Researcher: The target is thioredoxin 1 from Pseudomonas, with this sequence: MGVANTVIHDLNEYQRILKEHPLVIVLFTSPSCSACLGADKKFNAVAEKYAGRVKSLLLDPSQTPRIDEVDGTPTLLVYEKGDRVEILHGIGAPDEQQNLLECVFSDYAP

The starting design is a 74-residue minibinder: DDDDEDVEVEVEIIPINGGPPLEVEVSPRRLRRLRRMMRNGGVLPFPFEYDYEDDDGVRVYNYIIIYRLRRRRQ

Structure prediction before any mutation:
């Protein structure tokens, strides 16, 4: 199951996770965000298939220190070796989100 | 880069409730992914909610970011 403890207490902890794992994929969602409806369930389902190969984080911007470039939801970020290599504004309409997420994970961890 | 020499991906950003201009990053990897996902034609909408803070508080702006395939030659 993808990690959903939505509390990363400081920016150093966020950066440590990025450095400790060769591949990190982060999804920011909010319960108040209509564009995010059902996204957490889909993200967790896809991320579980890649446990051990991708460090996956599901975070709430209101419970996370301010992360540069994250100004809305859903926002998906991909980090390779601590470097942000991709950022997605939105993850698609509800009926395409599963397919999009599967494409993203498989592109980085085939 | 181009897996099909006659096809491009076009991006349109539609503000729903009058939000400020939004810019999105589209890398070569993302373009390749989008072409793959739109292989049968059509469009891919990406709803996005932007939280804007100013002196009056927090405003929420909704956008739809639309990707579509367009033939290179007219």
């Amino acid at each position: 199951m993808g990690v959903a403890n939505t509390v990363i207490h400081d920016l150093n902890e966020y950066q440590r996770i990025l450095k400790e794992h060769p591949l990190v994929i982060v999804l920011f969602t909010s319960p108040s965000c209509s564009a995010c409806l059902g996204a957490d369930k889909k993200f967790n389902a896809v991320a579980e298939k890649y446990a051990g190969r991708v460090k996956s984080l599901l975070l709430d911007p209101s419970q996370t220190p301010r992360i540069d470039e994250v100004d809305g939801t859903p926002t998906l970020l991909v980090y390779e070796k601590g470097d942000r290599v991709e950022i997605l504004h939105g993850i698609g309409a509800p009926d395409e989100q599963q397919n999009l997420l599967e494409c993203v994970f498989s592109d980085y961890a085939p | 880069d181009d897996d099909d020499e006659d096809v491009e991906v076009e991006v349109e950003i539609i503000p729903i409730n009058g939000g400020p201009p939004l810019e999105v990053e589209v890398s070569p990897r993302r373009l390749r992914r989008l072409r793959r996902m739109m292989r049968n034609g059509g469009v891919l909408p990406f709803p996005f909610e932007y939280d804007y803070e100013d002196d009056d508080g927090v405003r929420v702006y909704n956008y739809i970011i639309i990707y579509r395939l367009r033939r290179r030659r007219q």

How does it sit?

Modeller: The binder's second strand runs along target loops, with P45, E49 and D51 making backbone hydrogen bonds to the target's A93, T73 and D71. Its F46 and F48 lie against neighbouring target surface. From the binder's first helix, R30 and M37 touch target leucines, while R33 and R36 meet acidic side chains. All structures and binding effects here are computed estimates that experiments would have to confirm.

Researcher: True or false: the E25Q+R30P+F46Q variant binds less tightly than the starting design.

Modeller: True, it is predicted to bind far less tightly. Q25 gives up the salt bridge to target R84. P30 still touches target L88, though proline tends to disrupt helices. Q46 hydrogen-bonds to the backbone of target I91 and G92 but loses the phenylalanine's nonpolar contact with I91 and L100. Any of these could contribute.

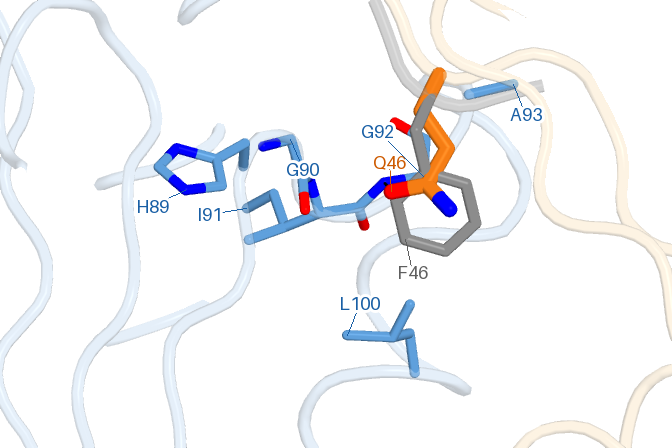
F46Q beside the target's G90, I91, G92 and L100, with the old side chain gray, the new one orange and target residues blue. Each close-up shows one of several predicted models, with close polar atoms joined by dashes; the text follows the consensus of the predictions, so the two can differ.

Researcher: What would you expect V24A+R30L+E49D to do to binding?

Modeller: Probably nothing, according to the prediction. A24 only grazes target H89, while L30 keeps the contact with target L88. D49 trades contact with target C33 for a hydrogen bond to the S34 backbone, and its own backbone stays paired with target T73.

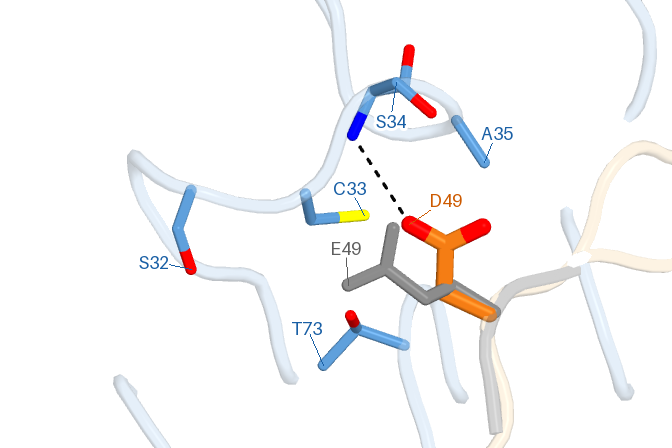
E49D near the target's C33, S34 and T73.

Researcher: Describe how R36Y+L44K+F46M binds compared with the best design so far.

Modeller: More weakly, in the model. K44 gains a salt bridge to target D95, but Y36 loses the one to D107, and M46 no longer reaches target I91 or L100. Binder P45 also loses its backbone bond to target A93. The new charge pair seems insufficient to offset those losses.

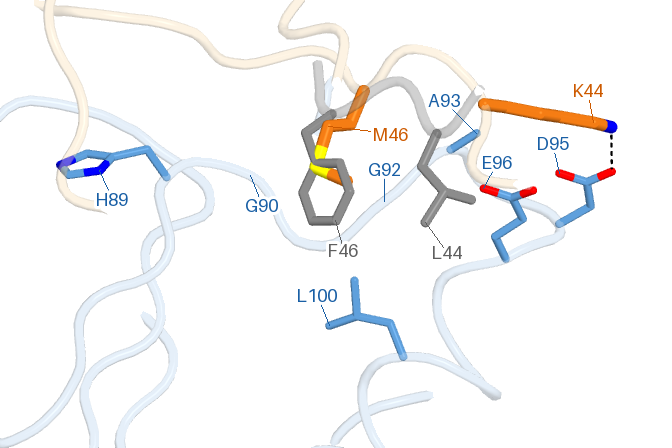
F46M and L44K with the target's G90, G92, D95, E96 and L100.

Researcher: Does R33S+F46Y+F48D make this a weaker binder?

Modeller: Yes, much weaker by prediction, with no reliable placement on the target. Serine is too short and uncharged to replace R33's salt bridges with target E86 and D107. Aspartate puts a charge where F48's ring lay against target P74 and H89, and Y46 adds a hydroxyl at a largely nonpolar contact. Their separate effects are unknown.

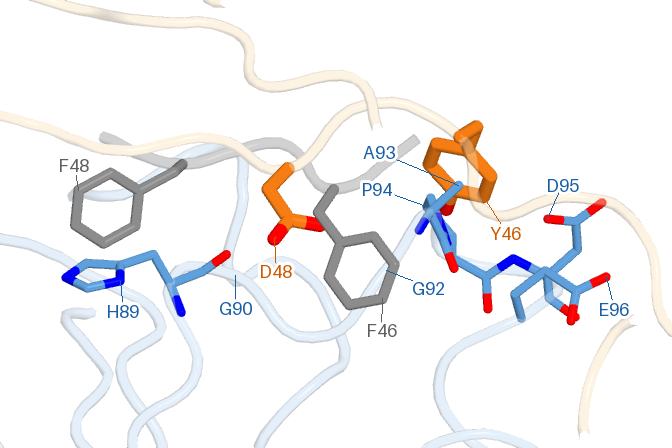
F48D and F46Y laid onto the earlier design's pose, near the target's H89, G90 and G92.

Researcher: Would F48Y be preferred over the best design so far?

Modeller: No, neither is predicted to bind better. Tyrosine keeps the ring's contacts with target G72, T73, P74 and H89 and adds a hydrogen bond to the G72 backbone. That bond may merely repay the cost of taking the hydroxyl out of water.

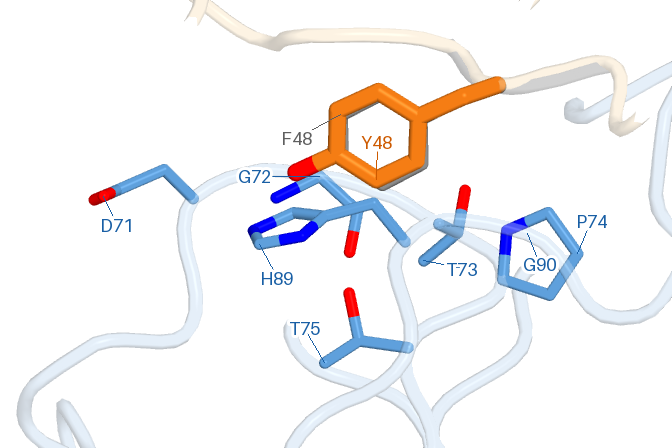
F48Y beside the target's G72, T73, P74 and H89.

Researcher: Suppose someone swaps in E23L+R33S+F48L. Is that an upgrade?

Modeller: No, a large predicted downgrade, and the model finds no convincing binding position. Binder E23 only brushes target H89 to begin with, so the likelier causes are removing R33's charge pairs and F48's flat ring. Both variants containing R33S also change F48, so the two cannot be disentangled.

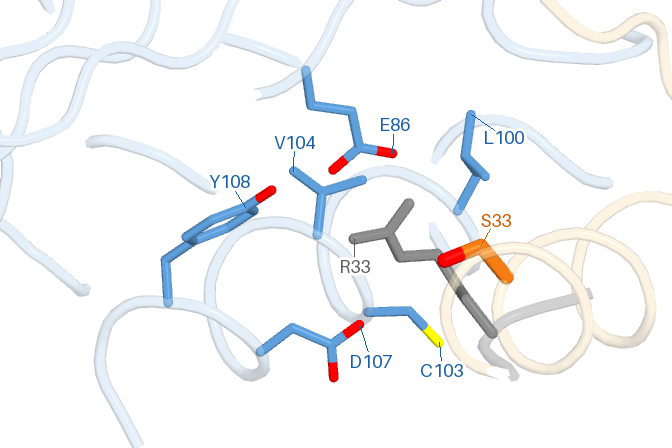
R33S laid onto the earlier design's pose, near the target's E86, C103, V104 and D107.

Researcher: True or false: S27Y binds less tightly than the best design so far.

Modeller: True, as modelled. The loop serine has no stable target contact, whereas tyrosine lies against target E86 and hydrogen-bonds to R84 and the I87 backbone. However, binder E25 loses touch with target I87, and binder R29 no longer rests against target Y108. Accommodating the ring may disturb its neighbours, so new contacts need not mean a net gain.

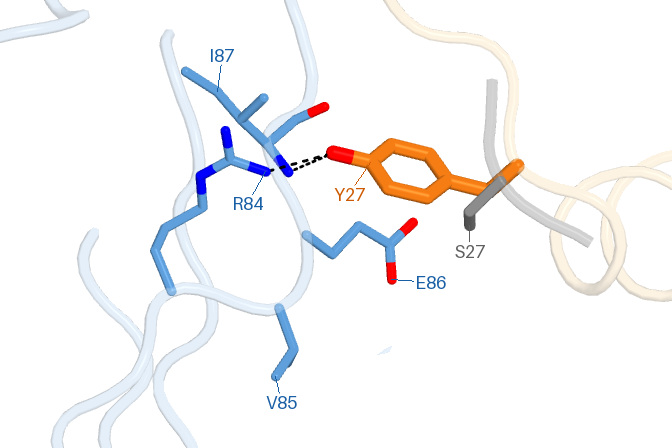
S27Y near the target's R84, E86 and I87.

Researcher: What should E25P do to binding, if anything?

Modeller: Probably nothing; the computed result is about level. Proline gives up both the salt bridge to target R84 and the contact with I87. That suggests this loop's charge pair contributes little, as is common for salt bridges exposed to water.

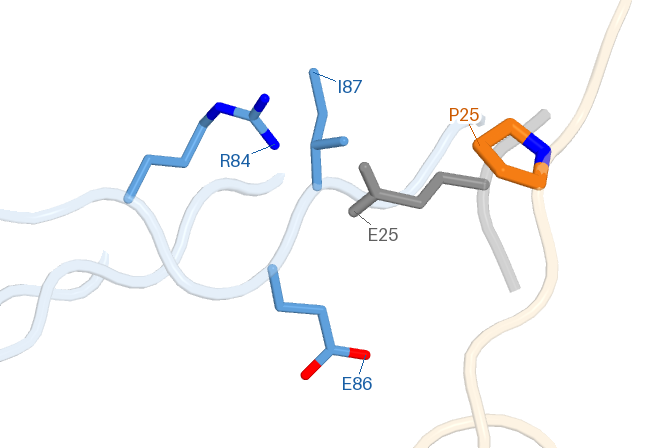
E25P near the target's R84, E86 and I87.

Researcher: How does E23L+R36L+M37F compare with the best design so far?

Modeller: It is predicted to bind far more weakly, without a trustworthy docked arrangement. Leucine cannot keep R36's salt bridge to target D107, and a rigid phenylalanine may fit poorly where flexible M37 meets target L100 and C103. Both explanations are tentative.

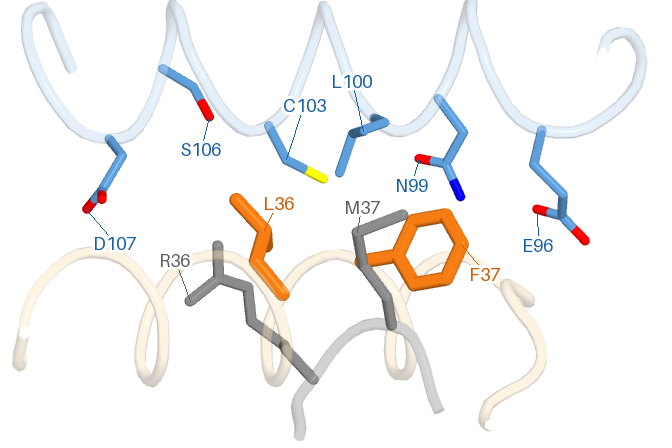
M37F and R36L near the target's L100, C103 and D107.

Researcher: Does E23K+E25N+E49S weaken binding?

Modeller: Yes, greatly, in a prediction that leaves the binder's placement uncertain. The old contacts explain this poorly: binder E23 is marginal, E25 tolerates proline, and E49 holds target T73 through its backbone, though its side chain does touch C33. Removing these acids and adding a lysine might matter collectively.

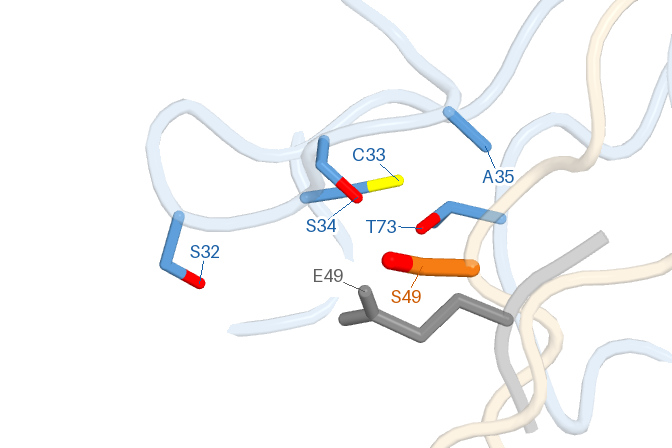
E49S laid onto the earlier design's pose, near the target's C33, S34 and T73.

Researcher: Would R30M be preferred for engaging the target?

Modeller: Yes, it is predicted to bind better, and it becomes the best design so far. Both side chains touch target L88, but methionine offers a flexible nonpolar surface without bringing a charge against the leucine. That plausibly outweighs a new close approach between binder E25 and the like-charged target E69. Greasiness alone may not suffice, since the variant containing R30L shows no net gain.

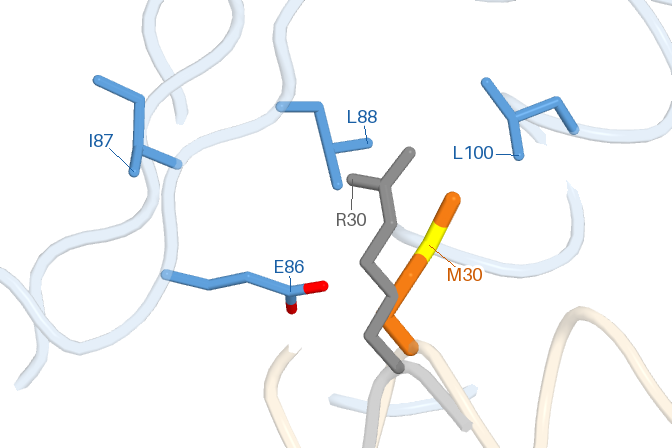
R30M beside the target's E86, L88 and L100.

Researcher: With M30 carried forward, suppose someone adds M30Y+M37N+Y50K. Is that an upgrade?

Modeller: No, the model makes it a large downgrade. Y30 still touches target L88, and K50 gains a salt bridge to target D71. But short, polar N37 leaves target N99 and L100 and scarcely reaches C103, while binder L44 and P47 lose contacts too. Uncovering that helical surface is a plausible cause, though not an isolated one.

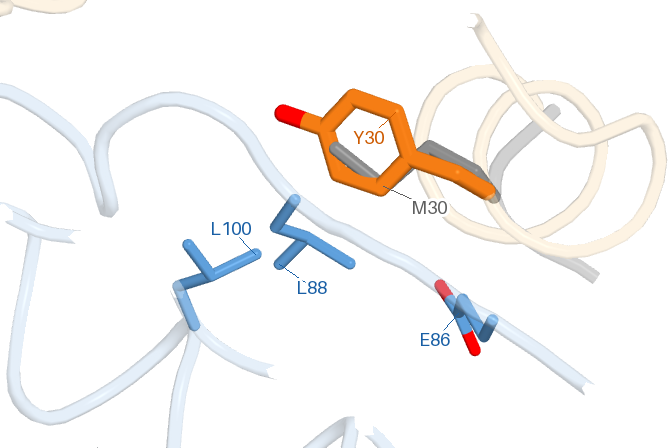
M30Y near the target's E86, L88 and L100.

Researcher: True or false: R29Q+F48N+Y50W binds less tightly than the best design so far.

Modeller: True, weaker binding is expected. Q29 loses the arginine's salt bridge to target E80 and hydrogen bond to Y108. N48 retains target H89 but lets go of G72, T73 and P74, while W50 touches target D71 as tyrosine does. The losses at 29 and 48 are the likelier explanation.

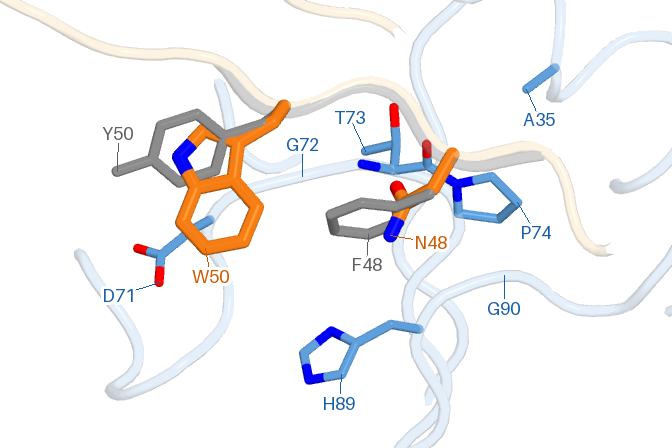
F48N and Y50W with the target's D71, G72, T73, P74 and H89.

Researcher: What would you expect from E25Q+L44H+P47L?

Modeller: A large predicted weakening. Q25 hydrogen-bonds to target R84 in place of a salt bridge, and H44 hydrogen-bonds to target E96 where leucine rested against it. L47 keeps target A35 but loses G92, and binder M37 shifts off target C103. Perhaps proline's constrained backbone helps seat the strand, although P47L is never tested alone.

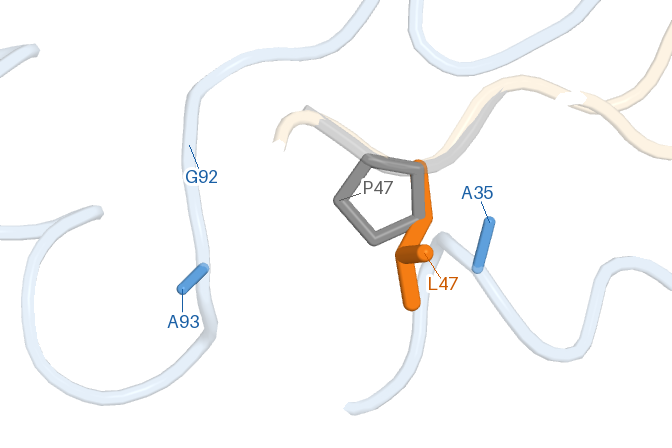
P47L near the target's A35, G92 and A93.

Researcher: Describe how E23V+P45R+D51V binds compared with the best design so far.

Modeller: More tightly, by prediction, so all three substitutions join M30 in the best design so far. The contacts do not explain the gain. V23 loses a faint touch on target H89, while R45 and V51 keep the same backbone bonds to target A93 and D71. Valine suits strands, and removing an acid near target D71 might ease repulsion, but no single substitution can be credited.

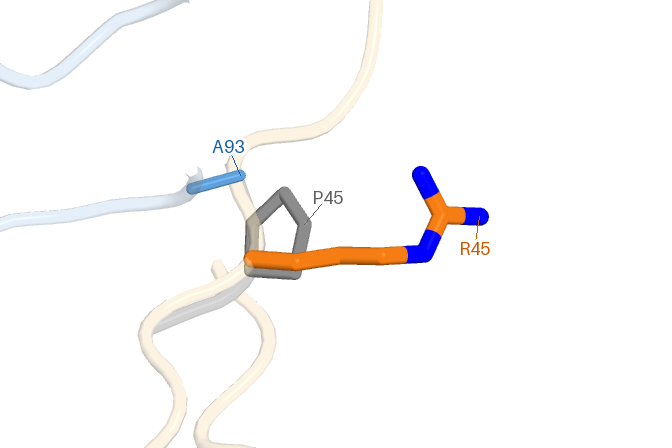
P45R beside the target's A93.

Researcher: Does adding V26M+S27Y+F48Y make that design a weaker binder?

Modeller: Not weaker, just about equivalent in the model. M26, like the valine, has no lasting target contact, and Y48 again bonds to the target's G72 backbone. Y27 trades serine's hydrogen bond to target E86 for one to R84 and lies along V85 to I87. Binder R29 gains a salt bridge to target E80, while binder L44 leaves target E96. Gains and losses may cancel, so the cost of S27Y seems to depend on context.

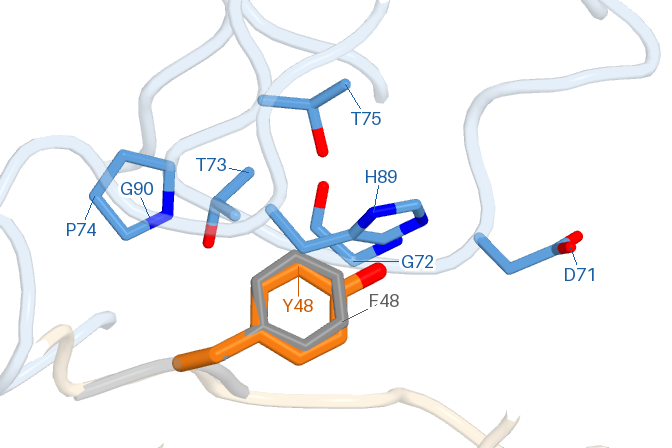
F48Y with the target's G72, T73, P74 and H89.

Researcher: Would R33A+F46L+Y50F be preferred over the best design so far?

Modeller: No, the existing design is predicted to bind better. A33 loses the salt bridges to target E86 and D107 and the contacts with C103 and V104, although binder R29 now pairs with D107. L46 picks up target L88 but leaves G92 and L100, and F50 still touches target D71. Positions 33 and 46 probably account for the decline.

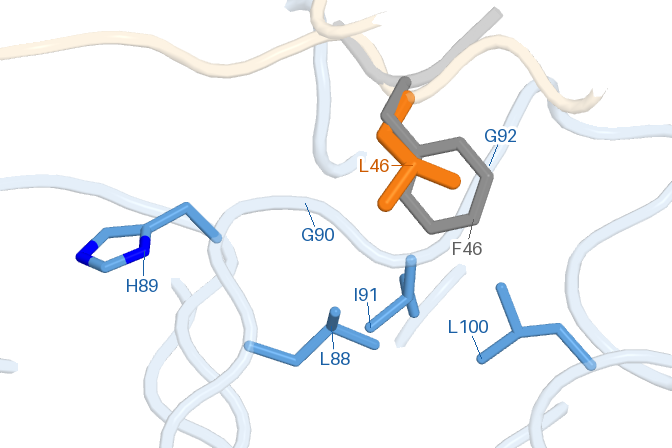
F46L near the target's L88, G90, I91, G92 and L100.

Researcher: Which design is best overall?

Modeller: The one carrying E23V+R30M+P45R+D51V, predicted to bind far better than the start, with a confidently modelled interface. Its sequence is: DDDDEDVEVEVEIIPINGGPPLVVEVSPRMLRRLRRMMRNGGVLRFPFEYVYEDDDGVRVYNYIIIYRLRRRRQ

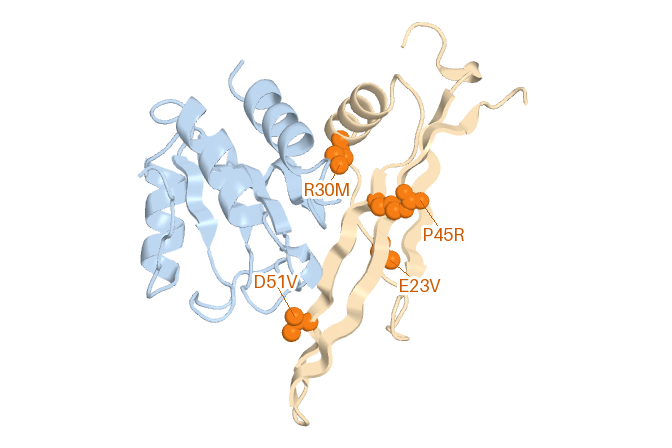
The whole final complex, with the target pale blue, the binder pale orange and side chains that differ from the start as orange spheres.

Researcher: What does this target want from a binder?

Modeller: The predictions favor a strand whose backbone at 45, 49 and 51 pairs with target A93, T73 and D71, with some freedom in those side chains. Along it, they favor phenylalanine at 46 against target G90 to G92 and L100, proline at 47, and phenylalanine or tyrosine at 48 against P74 and H89. On the binder's helix, they favor methionines at 30 and 37 for target L88, L100 and C103, and arginines at 33 and 36 for the acidic patch of E86 and D107. The salt bridge from binder position 25 appears dispensable.

They disfavor losing the rings at 46 and 48, removing those helix arginines, or replacing M37 with a short polar or bulky aromatic residue, though this evidence comes from combined substitutions. Extra hydrogen bonds and salt bridges do not appear to compensate for giving up the existing close fit.